# A nanobody against a cyanobacterial nuclease

The surface this nanobody covered, on a nuclease from Cyanophyceae, was built from loops and helices. It mixed aromatic and aliphatic side chains with several acidic ones.

Target sequence: MRMNPQSADLLTQLQAATAGLLWLSEMDAPFQVKHWSYPADTPLTTEALLQLTKQPPNALVKALAVDDFFAGATEDQDWFGEEEKAIAARYRELVALLKQHLSDLTVYQVGEVTLDIYVVGRTPEGELVGLATQASET

Starting nanobody: QVQLQESGGGLVQAGGSLRLSCAVSGISLGRGILYWYRQAPGKQRELVAIIGVKGETEYADSAKGRFTISRDNTKNTVYLQMDNLKPEDTAVYYCNAKRFFRDYWGQGTQVTVSS

Folding the sequences together gives this model.
Amino acid sequence: MRMNPQSADLLTQLQAATAGLLWLSEMDAPFQVKHWSYPADTPLTTEALLQLTKQPPNALVKALAVDDFFAGATEDQDWFGEEEKAIAARYRELVALLKQHLSDLTVYQVGEVTLDIYVVGRTPEGELVGLATQASET
Amino acid sequence: QVQLQESGGGLVQAGGSLRLSCAVSGISLGRGILYWYRQAPGKQRELVAIIGVKGETEYADSAKGRFTISRDNTKNTVYLQMDNLKPEDTAVYYCNAKRFFRDYWGQGTQVTVSS
């Protein structure tokens, strides 16, 4: 079904906020902006998440608060130069944008060594919107 | 998991040379800033040398002209060549890799310079 205009504006803002931004782990991965088709008044279960993301139904799923997932990326460290400070500022703006437009924000990590990561929230209209990225943590 | 393993330390007479190596696994060095630090007994850990992503180097005043940091991204290894060693260079030397908010340390290797 067609997305309402306010959600389309949010997707555009999220695309701009994540352009060129990489989630850094033992691999580097870009963010992809996502909209998932799911009933507005139905709580998102692990089983539904795995189906929506086309993951194996028996995949391990770990849920995190959005602030916990991004905590390292949003704080300046003593060793940061100007490039790192600018990246941290982009992450602070991204988290603020997510919180401004989405409720029930949750980060789902799917897998064990290679993680597919989904930041998922709901628009005021009940649509599921968020981000996908990857990490590797051997 | 990310691991940093130093080697090449030992006992050397003043005026001698040592080459320290730090083998890095679990991340690619090509995107990290790499550091050597040292800590003598009873002293604070101090920076010795930095090598940046593009190969740019910086040295502590105590190391300038005597020490050379280098990296081999194909072997995922960073080196510290130490020439004209002095007793005051005696310390545990640590390899450190930083990528954005990620901060990884090795266990250290002992360097002892006798007079």

Residues are numbered sequentially along each chain, without an antibody numbering scheme. All structures and binding outcomes here were estimated by computation, and none was measured.

At the start, the binder's CDR3 made most of the contacts, reaching the target's W23, L24, W79 and nearby helices. Binder R31 and R99 paired with target D28, and the binder's N-terminus lay against target E26 and T138. Each mutant was made from, and compared with, the best design so far, called the template. Edits always refer to the binder.

## D103H

D103, in CDR3, rested against the target's W79. With histidine there, computed binding went down sharply. The mutant could not be placed on the target with confidence, so its contacts offered no explanation. The aspartate may have helped to shape the loop.

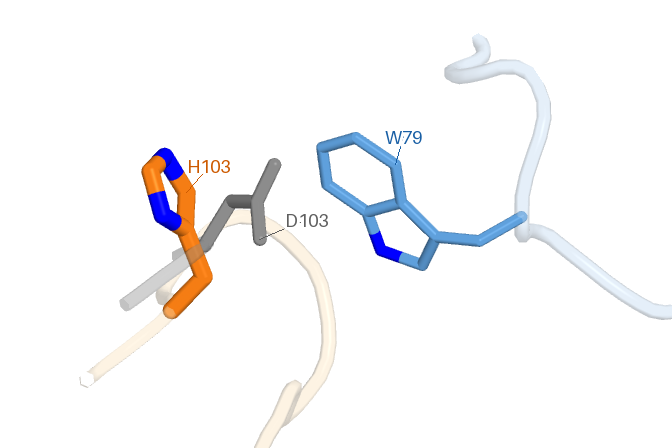
The D103H edit beside target W79, with the old side chain gray, the new one orange and target residues blue. Only one of the repeated predictions is pictured each time, with dashes for its possible hydrogen bonds; the text counts only contacts that most of the models share.

## R31M/F100Y

R31, in CDR1, formed a salt bridge with target D28. F100, in CDR3, lay among target L24, A73, F80, E84, I87, A88 and Y91, and its backbone hydrogen-bonded to W79. The pair was predicted to diminish binding greatly, and no reliable binding mode emerged. Tyrosine's hydroxyl may have crowded an enclosed site, but the lost charge at 31 could not be ruled out.

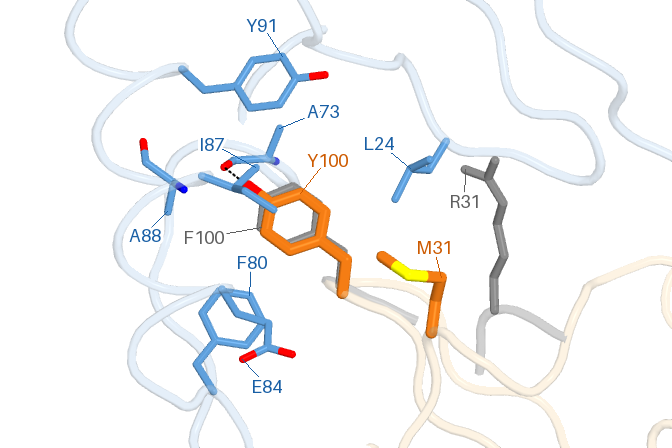
The R31M/F100Y edits, with target L24, A73, F80, E84, I87, A88 and Y91.

## V53K/F101W

V53, in CDR2, had no lasting contact, while F101, in CDR3, touched target W23, G72 and A73. Computed binding went up, and this mutant became the template.

K53 formed salt bridges with target E83 and E84, and W101 added L24 and Y91 to the phenylalanine's partners. Nearby, binder R31 and F100 reached E83, while F100 left A73, F80 and A88. A positive charge beside two carboxylates and a broader ring in a hydrophobic hollow were both plausible gains, though their shares could not be separated.

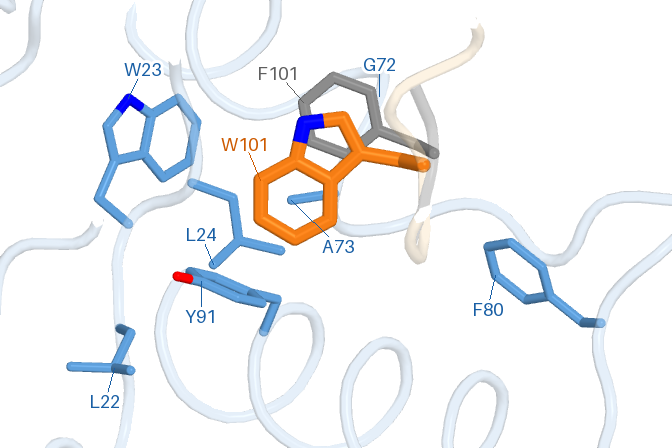
The F101W edit, with target W23, L24, G72, A73 and Y91.

## S28T/F100Q

Binder S28, in CDR1, made no stable contact. F100 now touched target L24, E83, E84 and I87 and kept its backbone bond to W79. These edits were predicted to boost binding, and both were carried into the template.

T28 also stayed clear of the target. Q100 lay against L24, E84 and I87 and hydrogen-bonded to the backbone of E84. Binder I33, R99 and R102 gained contacts with target W79, L24 and S25 respectively, while R31 lost E83. A slimmer, polar side chain may have let CDR3 settle differently, although T28 could also have contributed.

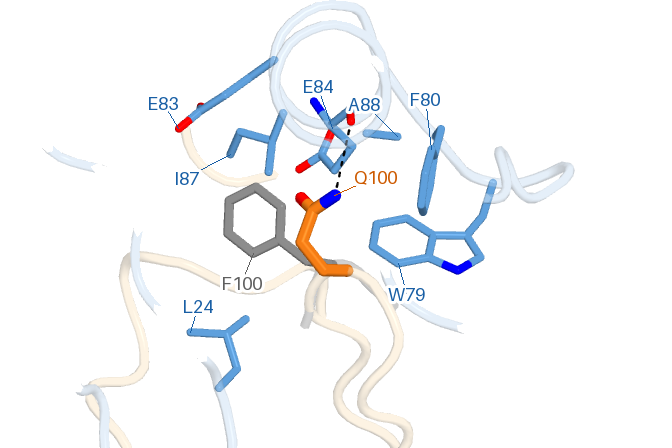
The F100Q edit, with target L24, W79, E83, E84 and I87.

## K98Q

K98, in CDR3, leaned on target W79. Glutamine brought computed binding down. It still touched W79, and binder V2 and Y104 even gained hydrogen bonds to the backbone of target E26 and S25. The contacts thus did not explain the decline, but lysine's charge may have suited the tryptophan ring and the acidic surroundings.

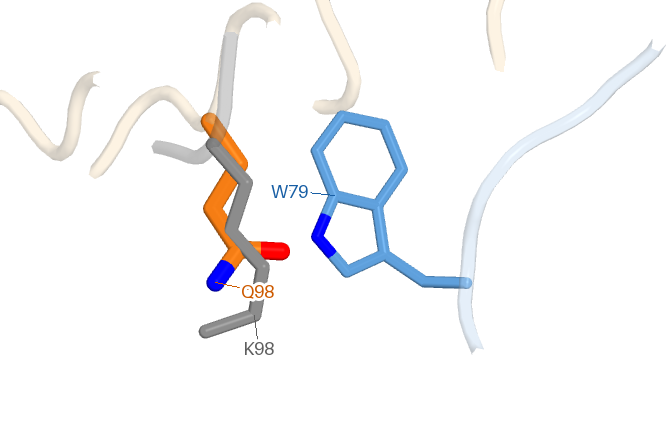
The K98Q edit beside target W79.

## R99K

R99, in CDR3, touched target L24 and formed a salt bridge with D28. The exchange was predicted to diminish binding. Lysine kept both contacts, and binder Y104 gained a hydrogen bond to the backbone of target S25. Charge alone seemed insufficient: arginine's flat guanidinium group can offer a carboxylate two hydrogen bonds and presents a broader face for packing.

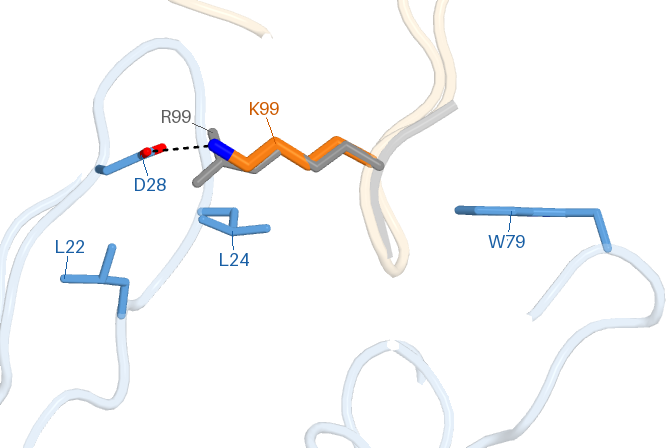
The R99K edit, with target L22, L24, D28 and W79.

## K53Y/Q100T

K53 bridged target E83 and E84, and Q100 touched L24, E84 and I87 while bonding to the E84 backbone. Computed binding went down a long way. Y53 offered only a hydrogen bond to E83, and the shorter T100 lost both L24 and the backbone bond. Both edits loosened contacts with the same helix, so either could have been responsible.

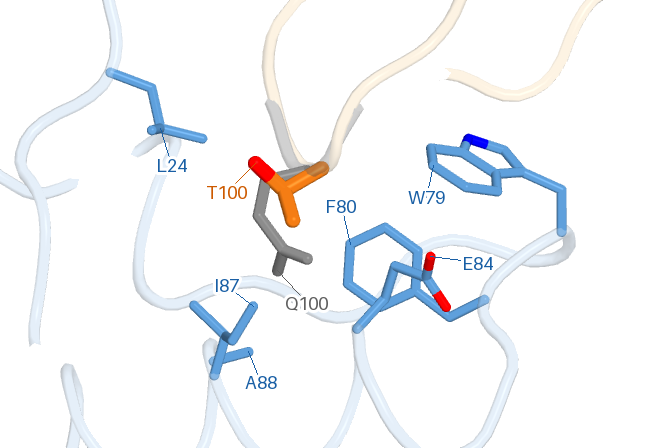
The Q100T edit, with target L24, E84 and I87.

## R31S/R102K

R31 paired with target D28. R102, in CDR3, lay against target L24 and S25 and formed a salt bridge with E137. Computed binding stayed about level, and the template was retained.

S31 made no lasting contact, K102 kept only L24, and binder Q100 slipped off L24. Two salt bridges had vanished at little apparent cost, perhaps because they were exposed to water, which competes for charged groups.

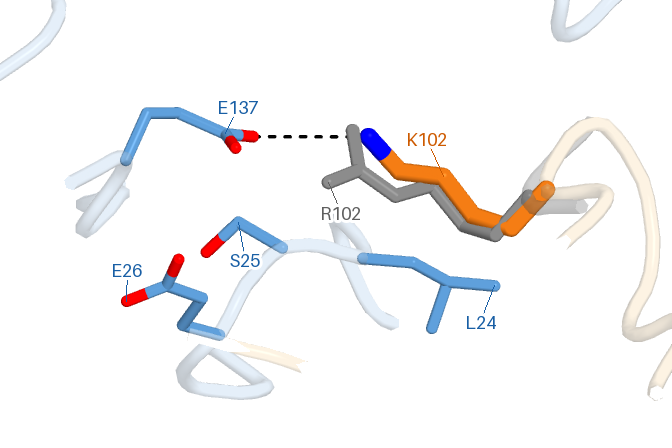
The R102K edit, with target L24, S25, E26 and E137.

## R99F/Y104I

R99 held target L24 and D28, whereas Y104, at the end of CDR3, only grazed S25. Together the edits were predicted to diminish binding severely. F99 merely brushed W79, and I104 had no stable partner. Losing the arginine's charge pairing and packing was the likelier cause, though the edit at 104 was not tested alone.

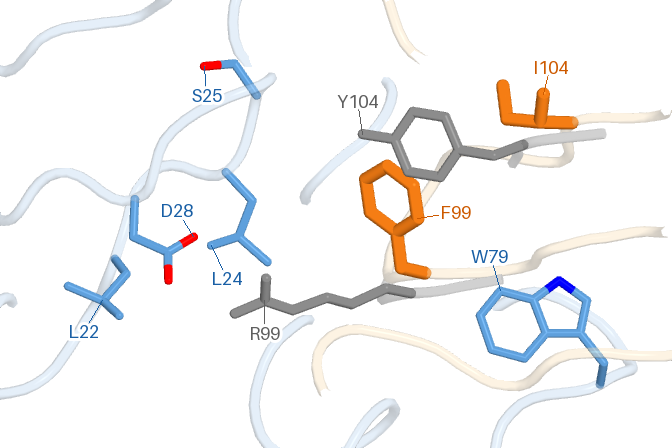
The R99F/Y104I edits, with target L24, S25, D28 and W79.

## Q100I

Q100 combined packing on target L24, E84 and I87 with a hydrogen bond to the E84 backbone. Isoleucine sent computed binding steeply down. It kept L24 and I87 but lost E84, and a new bond from binder W101 to the L24 backbone did not compensate. The missing amide may have mattered, as may the fit of isoleucine's particular branched shape.

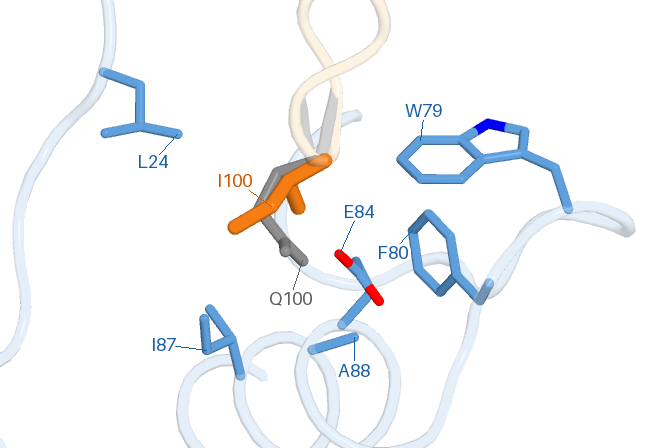
The Q100I edit, with target L24, E84 and I87.

## W101M

W101 filled the hollow lined by target W23, L24, G72, A73 and Y91. Methionine was predicted to diminish binding greatly, leaving no dependable model of the complex. Although hydrophobic, its thin, flexible chain probably could not replace a broad, rigid ring.

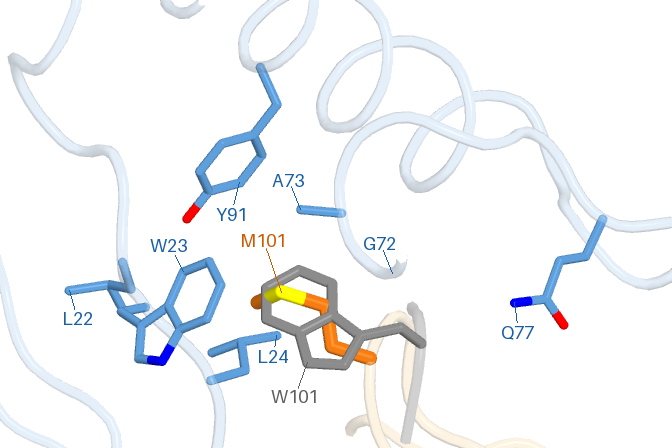
The W101M edit, with target W23, L24, G72, A73 and Y91.

## K98P

K98's partner on the target was W79. With proline, computed binding went far down, and the binder's position became uncertain. Proline removes the charge and the backbone NH and restricts the chain's geometry, so it may have distorted the base of CDR3.

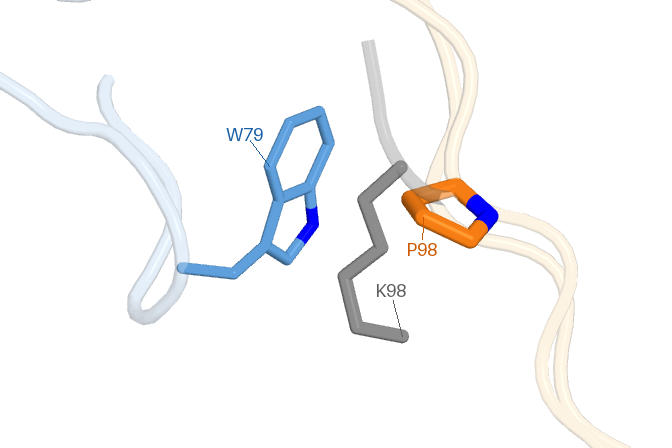
The K98P edit beside target W79.

## W101F/R102Y

W101 occupied the hydrophobic hollow, and R102 contacted target L24, S25 and E137. A large drop in computed binding followed. F101 lost G72 but kept the other partners, Y102 only skimmed S25, and binder Q100 picked up F80. The smaller ring at 101 may have filled the hollow less well, but the loss of packing at 102 was an equally possible cause.

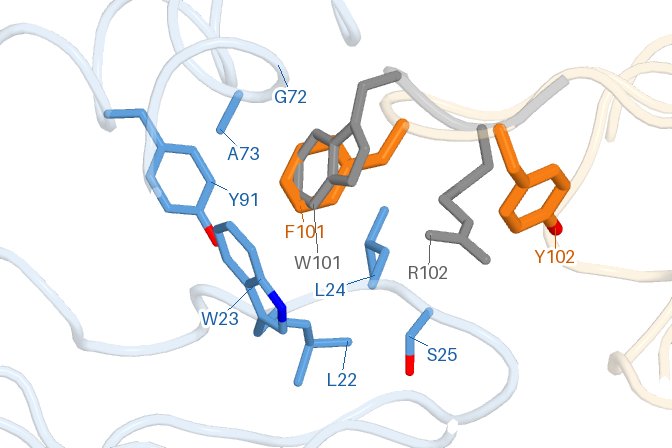
The W101F/R102Y edits, with target W23, L24, S25, G72, A73 and Y91.

## G32F

G32, in CDR1, had no stable contact with the target. Phenylalanine was predicted to boost binding, and the mutant became the template. F32 made no stable contact either, so the interface did not explain the gain. Replacing a flexible glycine may have steadied CDR1 or supported the neighbouring CDR3.

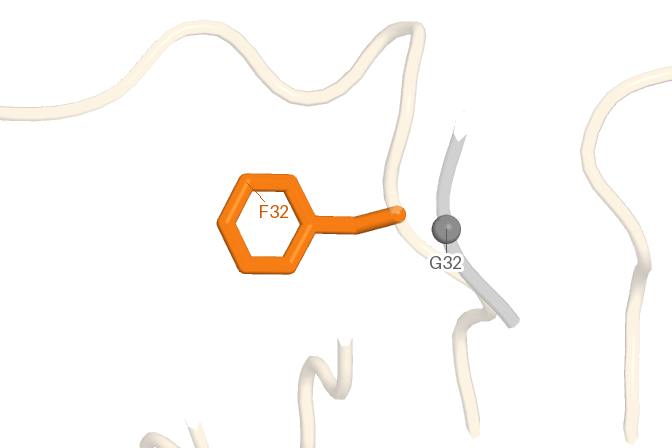
The G32F edit, with no target residue near enough to be drawn.

## R99Y

R99 still lay against target L24 and paired with D28. Computed binding went down markedly with tyrosine. Y99 kept L24 but lost the salt bridge. Binder I33 left W79, and Q100 traded its bond to the E84 backbone for a backbone bond to W79. With the lysine and phenylalanine mutants, this suggested that the site favored both arginine's charge and its shape.

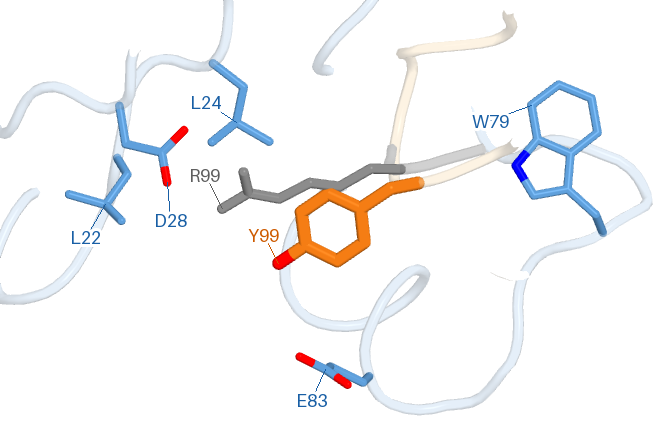
The R99Y edit, with target L24, D28, W79 and E83.

## Q100V/R102Q

Q100 touched target L24, E84 and I87 and bonded to the E84 backbone, while R102 engaged L24, S25 and E137. Computed binding was essentially unchanged, and the template stayed.

V100 kept L24 and I87. Q102 kept L24 and hydrogen-bonded to the S25 backbone, and binder Q1 and W101 gained bonds involving backbone groups, with target E26 and L24 respectively. These may have offset the losses, or valine may have fitted better than isoleucine. In either case, the glutamine's bond to E84 was not indispensable.

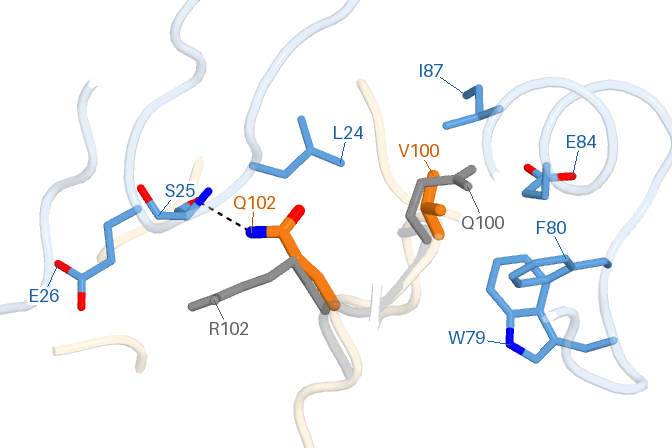
The Q100V/R102Q edits, with target L24, S25, E26, E84 and I87.

## The final design and what the target favors

The best design carried S28T/G32F/V53K/F100Q/F101W. Its computed binding was far above that of the starting nanobody, and its interface was modelled with confidence.

Final nanobody: QVQLQESGGGLVQAGGSLRLSCAVSGITLGRFILYWYRQAPGKQRELVAIIGKKGETEYADSAKGRFTISRDNTKNTVYLQMDNLKPEDTAVYYCNAKRQWRDYWGQGTQVTVSS

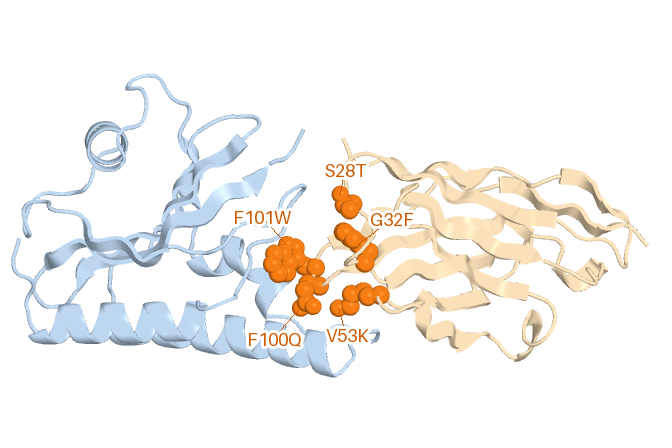
The final complex, with the target pale blue, the binder pale orange and side chains that differ from the start shown as orange spheres.

The predictions favored an interface carried by binder positions 98 to 101. They preferred lysine at 98 against target W79, arginine at 99 between L24 and D28, and a large aromatic ring at 101, with tryptophan in the best designs, in the hollow around W23 and Y91. Glutamine served well at 100, beside target E84 and I87, though valine was tolerated together with R102Q.

Outside CDR3, the better designs had lysine at 53 facing target E83 and E84, an edit never tested alone, and phenylalanine at 32, which seemed to act indirectly. The salt bridges from binder 31 and 102 appeared dispensable.

The predictions argued against glutamine or proline at 98, lysine or aromatic rings at 99, isoleucine at 100, methionine at 101 and histidine at 103. On this acidic surface, they favored positive charge at particular sites, held around a well-fitted aromatic anchor.